Biochemist: The starting design is an antibody Fv against acyl carrier protein from Escherichia coli.

The target sequence is: MVNREIVMDYILSCLQDLVENGVEIKPDSDLVNDLGLESIKVMVLLMMLEDRFDISIPINILLDVKTPAQLMETLLPWLENK

The starting design is: VH: QVQLQESGPGLVAPSQSLSITCTVSGFPLSILAVNWVRQPPGKGLEWLGMISFDGNTGYNSALKSRLSISKDNSKSQVFLKMNSLHTDDTARYYCARQVAGALDYWGQGTTLTVSS VL: DIVLTQSPASLSASVGETVTITCRASGNINKKLAWYQQKQGKSPQLLVYSASRLGDGVPSRFSGSGSGTQYSLKINSLQPEDFGSYYCQHLSNNSATFGGGTKLEIK

This is the structural model for those sequences.
Amino acid sequence: MVNREIVMDYILSCLQDLVENGVEIKPDSDLVNDLGLESIKVMVLLMMLEDRFDISIPINILLDVKTPAQLMETLLPWLENK
Amino acid sequence: QVQLQESGPGLVAPSQSLSITCTVSGFPLSILAVNWVRQPPGKGLEWLGMISFDGNTGYNSALKSRLSISKDNSKSQVFLKMNSLHTDDTARYYCARQVAGALDYWGQGTTLTVSS
Amino acid sequence: DIVLTQSPASLSASVGETVTITCRASGNINKKLAWYQQKQGKSPQLLVYSASRLGDGVPSRFSGSGSGTQYSLKINSLQPEDFGSYYCQHLSNNSATFGGGTKLEIK
């Protein structure tokens, strides 16, 4: 069973690879407006998470997710069903 | 299975150029970045540079004028080139995969000796 | 550029002891710090990412902590296989740096 804190910390750590230096990354940061992620970087983030947790996530999840916290909440059912 | 393996010339004369190839497997270079790190004999780790999923590069500022990193996603290869070699460039050269702000898998490294 | 100052440069300890290695950053790195172990003649191996998260398969006697500019790696109950060198690293988008390393010798 995957711990919520571990999932959140991993998402935030992955964002460090994608976001410009000096930009603060918080669980409630808007991925596009605050963090400046274009759609390709959001898809790369999702693929990093799929690789780490050995899951497959439908691409349409991107349409409903705006923050790292929302991404974590969206991922939890997929992780717990493994 | 994630693997990285460095391949290089072993011995090179001063003022010449180094070319080292990192061949990766178990992950696509179109998604994850690769870093280059060296370690002179008996000394610590020195970051050389990296190439990200989209081809953007970063370099150690002290070495930037001599370094070039490129890749071929379809061949799963990352290339390090360093010009104008000095004997101080004698070291073991590693490639390593970057994810989540860390280098989670490393190659075995390849030794470069710069000597006349 | 961020500079990481790692201390001590070397230390000796006995099996069963607890040791702490520190890494100080020249500016706030917001927990963007990793720790690596390198045994003699081997490639480095990831121990900790994001300041406090253990890498896969890393024994729980290792722990990382810190925030801002001050970070630590703690090794509880040292084992013979913990002998080697330890490095901290800050890695950001398109940039990275290593600390100078700490050589851990077991008495």

How does it sit?

Structural biologist: Every structure and outcome here is computed, with nothing measured. Numbering runs sequentially along each chain; antibody residues are marked heavy or light, and the rest are the target's.

CDR-H3 lies against a target helix, where heavy Q98 and the backbones of heavy A100 and G101 hydrogen-bond to D17. Heavy I31, L32 and F53 cover a largely nonpolar patch including V44, M47 and M48. Light Y49 meets Y10, light K32 meets Q16, and light N93 reaches the loop at V19 and N21. Salt bridges join heavy R97 to D51, light R53 to E5 and D9, and light D56 to R52.

Biochemist: What does heavy Q98H do in the first round?

Structural biologist: It ranks about the same, so the start remains the baseline, the design to beat. Histidine also hydrogen-bonds to D17, which may explain why it can stand in for glutamine.

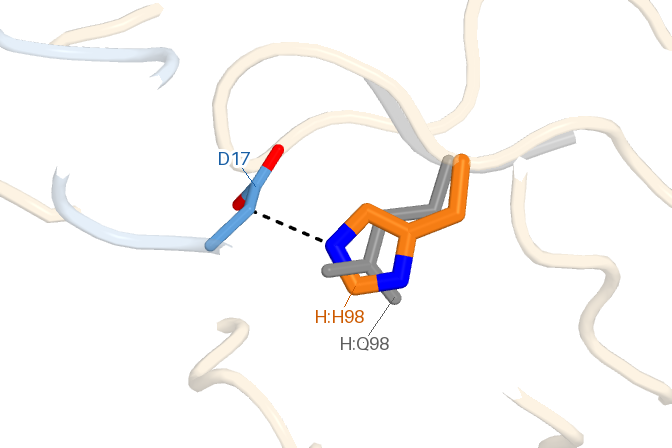
Heavy Q98H beside target D17, with the old side chain gray, the new one orange and target residues blue. In every panel, a dashed line is a polar contact in that particular model; only those that persist from model to model count as bonds in the text.

Biochemist: And heavy F53T, in CDR-H2?

Structural biologist: That is predicted to impair binding and is dropped. The phenylalanine rests against L18, K41 and V44, a surface that small, polar threonine probably cannot cover. The variant has no reliable placement to confirm this.

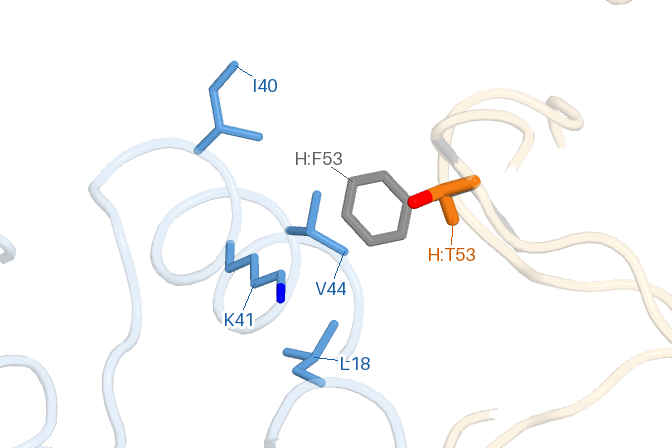
Heavy F53T overlaid on the earlier pose, near target L18, K41 and V44.

Biochemist: What about light K32R, in CDR-L1?

Structural biologist: It ranks higher and becomes the baseline. Arginine keeps lysine's contact with Q16 and adds a hydrogen bond to the V23 backbone, plausibly through the longer reach of its guanidinium group.

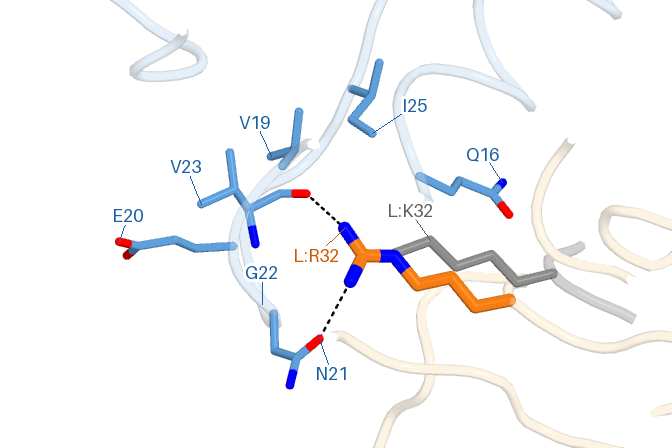
Light K32R with target Q16, V23 and neighboring residues.

Biochemist: How does heavy F53L fare?

Structural biologist: Predicted affinity is lower, so phenylalanine stays. Leucine touches V44, as the ring does in the baseline, and heavy D54 gains a salt bridge to K41. Those contacts don't explain the decline, though both replacements suggest a preference for a broad aromatic face.

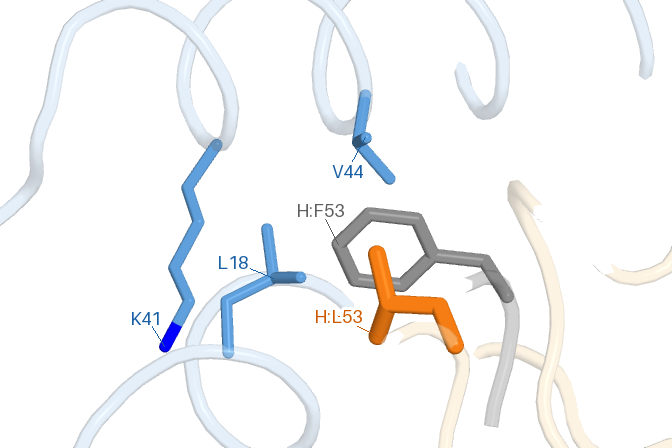
Heavy F53L near target L18, K41 and V44.

Biochemist: Suppose heavy G101Y comes with light D56E?

Structural biologist: The pair ranks far lower and is discarded. In the baseline, the glycine backbone bonds to D17 and the CDR-L2 aspartate pairs with R52; the variant's pose is uncertain. Tyrosine may crowd the helix, but I can't separate that from lengthening the acid.

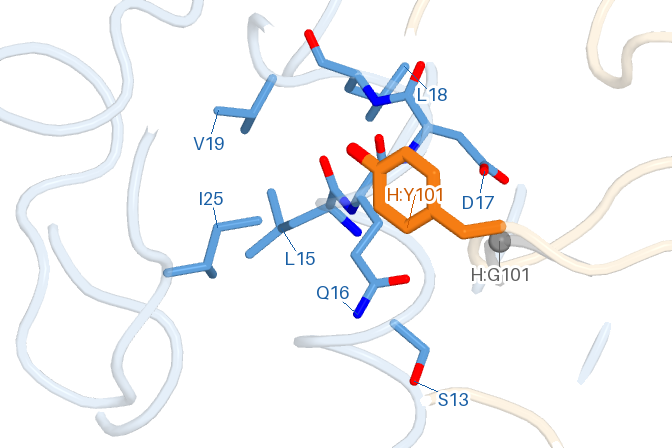
Heavy G101Y overlaid on the earlier pose, near target S13, Q16 and D17.

Biochemist: And heavy V99E with heavy G101D?

Structural biologist: Together they are expected to hurt greatly, and neither is kept. The valine only grazes Y10 and D17, while the glycine bonds to D17. No dependable pose emerges with the acids, which might repel D17 or be costly to bury.

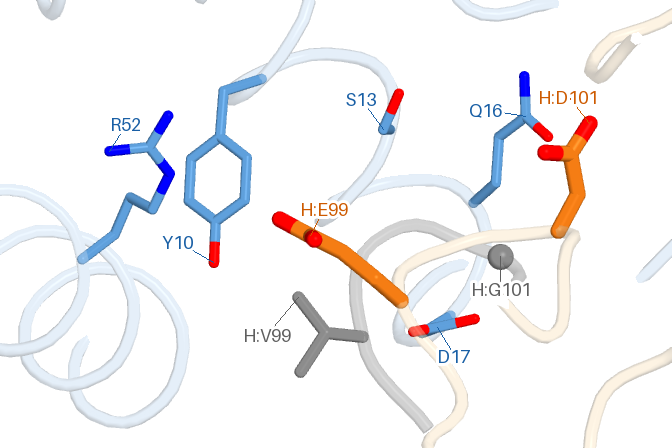
Heavy V99E and G101D near target Y10, S13 and D17.

Biochemist: What happens with heavy L32F and light N93Y?

Structural biologist: They are predicted to improve binding, and both enter the baseline. In CDR-H1, phenylalanine retains leucine's contact with M48 and extends to D51. In CDR-L3, tyrosine preserves the backbone bond to N21 and lies across L18, V19 and E20. Heavy V99 also settles against M48, and light R53 against I6. The rings probably bury more surface, though neither can be credited alone.

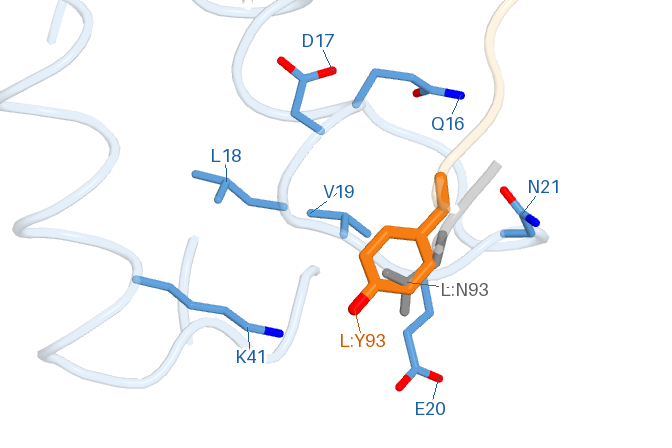
Light N93Y beside target L18, V19, E20 and N21.

Biochemist: Does the framework change light Y49H matter?

Structural biologist: Predicted affinity is much lower, so tyrosine is retained. Its ring lies against Y10, and smaller, more polar histidine may be a poor substitute. The variant can't be placed with confidence.

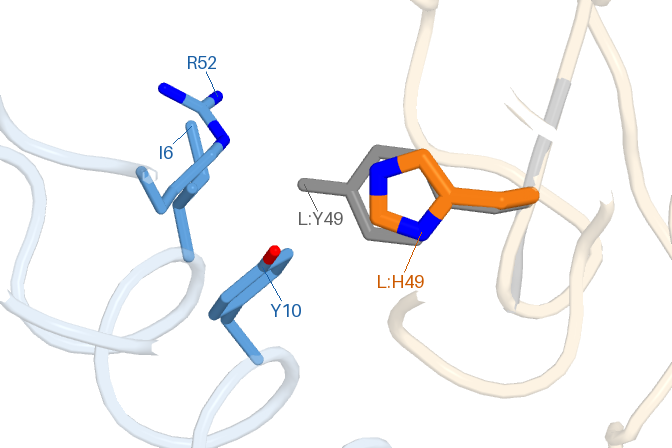
Light Y49H overlaid on the earlier pose, near target I6, Y10 and R52.

Biochemist: What about heavy A100G?

Structural biologist: It ranks far lower and is set aside. Alanine nestles against Y10 and S13 while its backbone bonds to D17. Glycine leaves the pose unresolved; losing the methyl group may both remove packing and loosen CDR-H3.

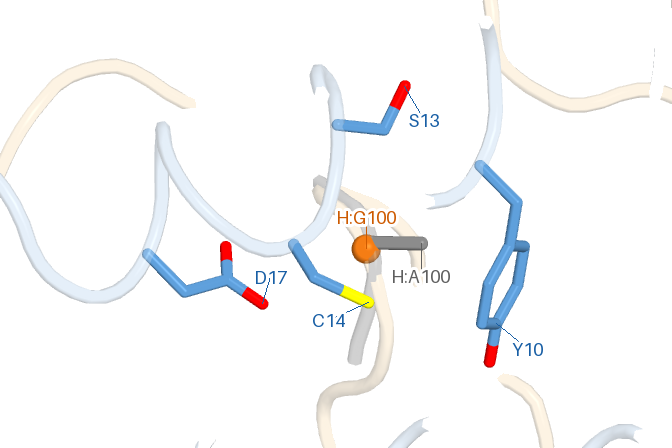
Heavy A100G overlaid on the earlier pose, near target Y10, S13 and D17.

Biochemist: And heavy I31M, in CDR-H1?

Structural biologist: This is predicted to impair binding severely, so the baseline stands. Isoleucine sits against V44 and M47 at this stage. Its compact, branched shape may fit better than flexible methionine, but there is no trustworthy pose to compare.

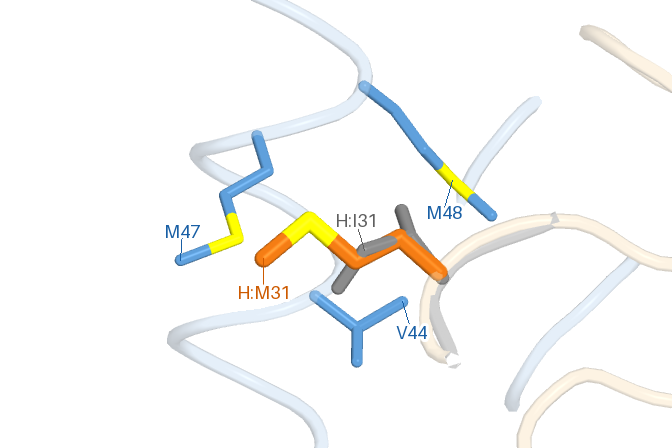
Heavy I31M overlaid on the earlier pose, near target V44, M47 and M48.

Biochemist: What comes of heavy F32L with light Y93G?

Structural biologist: The design ranks lower, and both rings stay. Leucine still touches M48 but misses D51. Glycine keeps the backbone bond to N21 but gives up the packing against L18, V19 and E20. That again suggests the rings' combined coverage matters.

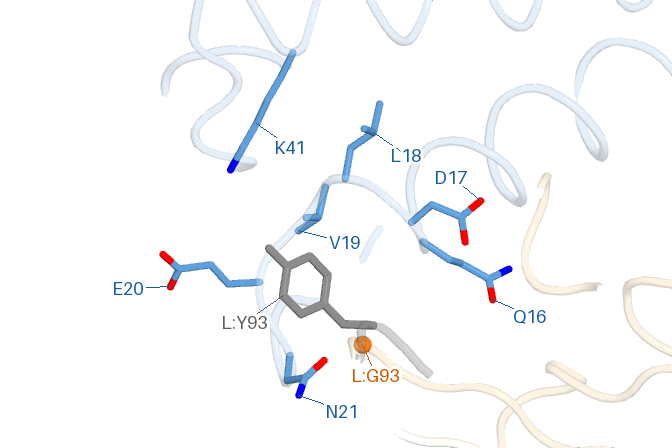
Light Y93G beside target L18, V19, E20 and N21.

Biochemist: How about light R32Q?

Structural biologist: It is expected to help, and glutamine joins the baseline. Both side chains lean on Q16, and arginine's earlier bond to V23 is already absent before this change. The contacts offer no clear reason for the gain.

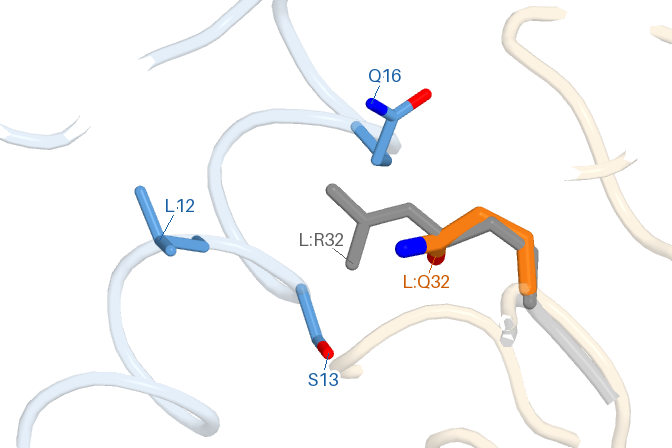
Light R32Q near target L12, S13 and Q16.

Biochemist: What do light Q32D and light Y93I do together?

Structural biologist: Predicted affinity is far lower, and neither carries forward. Glutamine meets Q16 and tyrosine spans L18 to E20, but where their replacements sit is unclear. Aspartate brings negative charge toward an acidic target and isoleucine lacks a flat ring, so either could contribute.

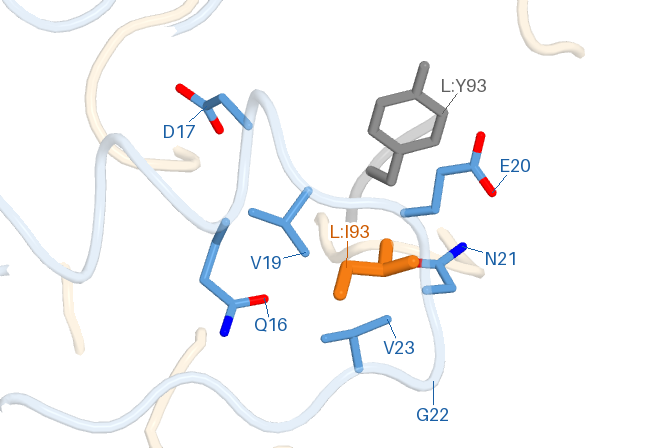
Light Y93I overlaid on the earlier pose, near target V19, E20 and N21.

Biochemist: And heavy F32R with light Q32Y?

Structural biologist: That combination ranks much lower and is rejected. Arginine trades packing against M48 and D51 for a salt bridge to D51, while tyrosine still meets Q16. The pose shifts, breaking the bridges from heavy R97 to D51 and light D56 to R52, and parting heavy V99 from M48. The new charge pair apparently cannot make up for those losses.

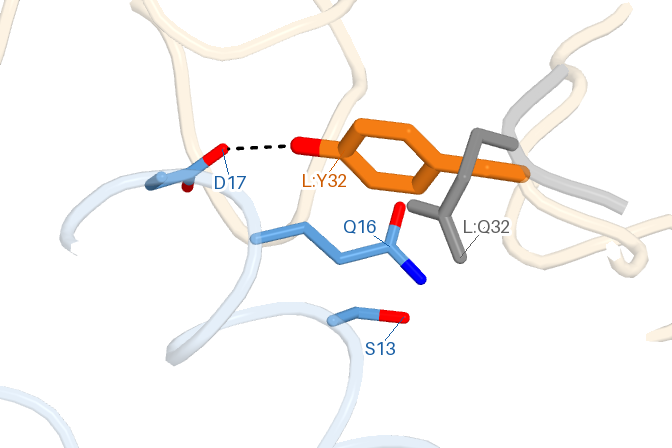
Light Q32Y near target S13, Q16 and D17.

Biochemist: What about the round with light S50G and light S92N?

Structural biologist: Predicted affinity is higher, making this the baseline. Glycine in CDR-L2 gives up serine's hydrogen bond to S13, but light Y49 now rests against that residue. In CDR-L3, asparagine hydrogen-bonds to N21, which serine only skimmed, and the light Y93 backbone switches from N21 to the Q16 backbone. The longer amide and a closer fit may both contribute; their effects aren't separated.

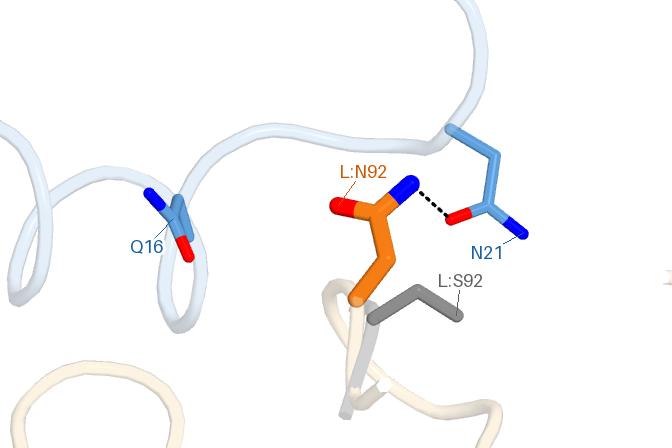
Light S92N beside target Q16 and N21.

Biochemist: How does heavy A100L turn out?

Structural biologist: It is expected to hurt badly, so alanine remains. Leucine keeps the contacts with Y10, S13 and D17, and light Y93 gains one with D17. However, light Y49 loses Y10, heavy V99 loses M48, and heavy R97 loses its bridge to D51. The bulk seems to displace its neighbors. Taken with glycine, this suggests a space sized for alanine.

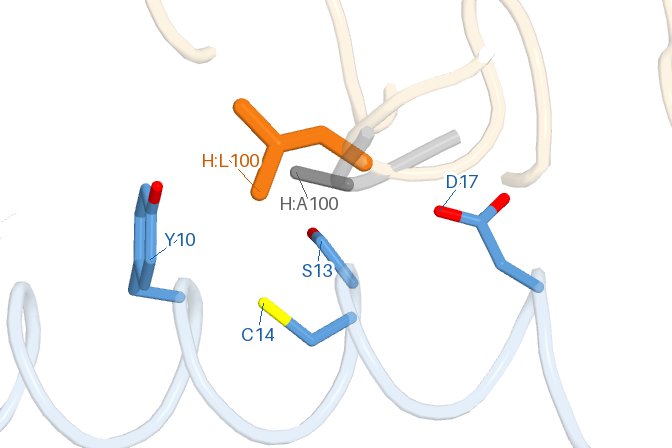
Heavy A100L near target Y10, S13 and D17.

Biochemist: And light L91P, in CDR-L3?

Structural biologist: It ranks lower and isn't kept. Leucine only brushes Q16 and D17, whereas proline's backbone bonds to Q16. Light N92 gains packing against N21, and the light Y93 backbone returns from Q16 to N21. Proline's rigidity may impose a less favorable loop shape despite the added contacts.

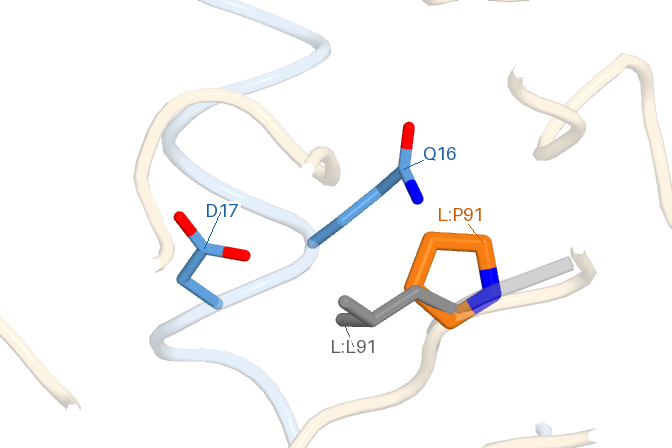
Light L91P near target Q16 and D17.

Biochemist: Which design comes out best overall?

Structural biologist: The one carrying heavy L32F with light K32Q, S50G, S92N and N93Y. It ranks far higher than the start, and its interface is predicted with confidence.

Its sequence is: VH: QVQLQESGPGLVAPSQSLSITCTVSGFPLSIFAVNWVRQPPGKGLEWLGMISFDGNTGYNSALKSRLSISKDNSKSQVFLKMNSLHTDDTARYYCARQVAGALDYWGQGTTLTVSS VL: DIVLTQSPASLSASVGETVTITCRASGNINKQLAWYQQKQGKSPQLLVYGASRLGDGVPSRFSGSGSGTQYSLKINSLQPEDFGSYYCQHLNYNSATFGGGTKLEIK

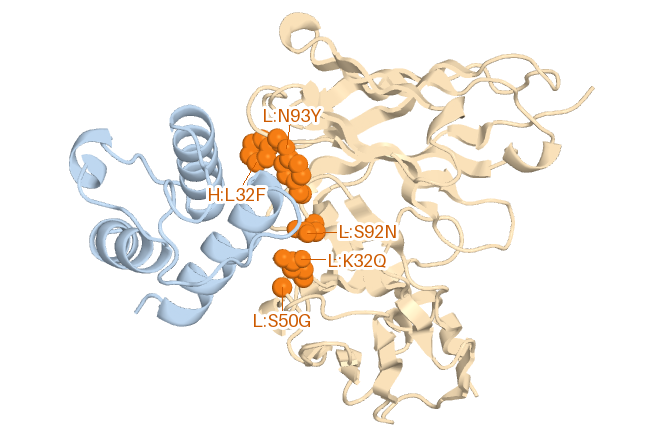
The whole final complex, with the target pale blue, the binder pale orange and side chains that differ from the start as orange spheres.

Biochemist: So what does this target want from a binder?

Structural biologist: The predictions favor a compact CDR-H3 against Y10, S13 and D17, with alanine at heavy 100, glycine at heavy 101, and a hydrogen-bonding glutamine or histidine at heavy 98. Around it they favor shaped nonpolar surfaces: branched heavy I31 on M47, and aromatic rings at heavy 32 on M48, heavy 53 on V44, light 49 on Y10, and light 93 across L18 to E20.

Neutral amides suit light 32 and light 92, facing Q16 and N21, alongside glycine at light 50. The best design also retains complementary charges at heavy R97, light R53 and light D56. Some of these preferences rest only on paired changes.

The predictions argue against resizing heavy A100, shrinking the rings, or putting methionine at heavy 31 or proline at light 91. With less certainty about the individual changes, they also disfavor acids or bulk beside D17, and a new salt bridge that comes at the cost of established packing.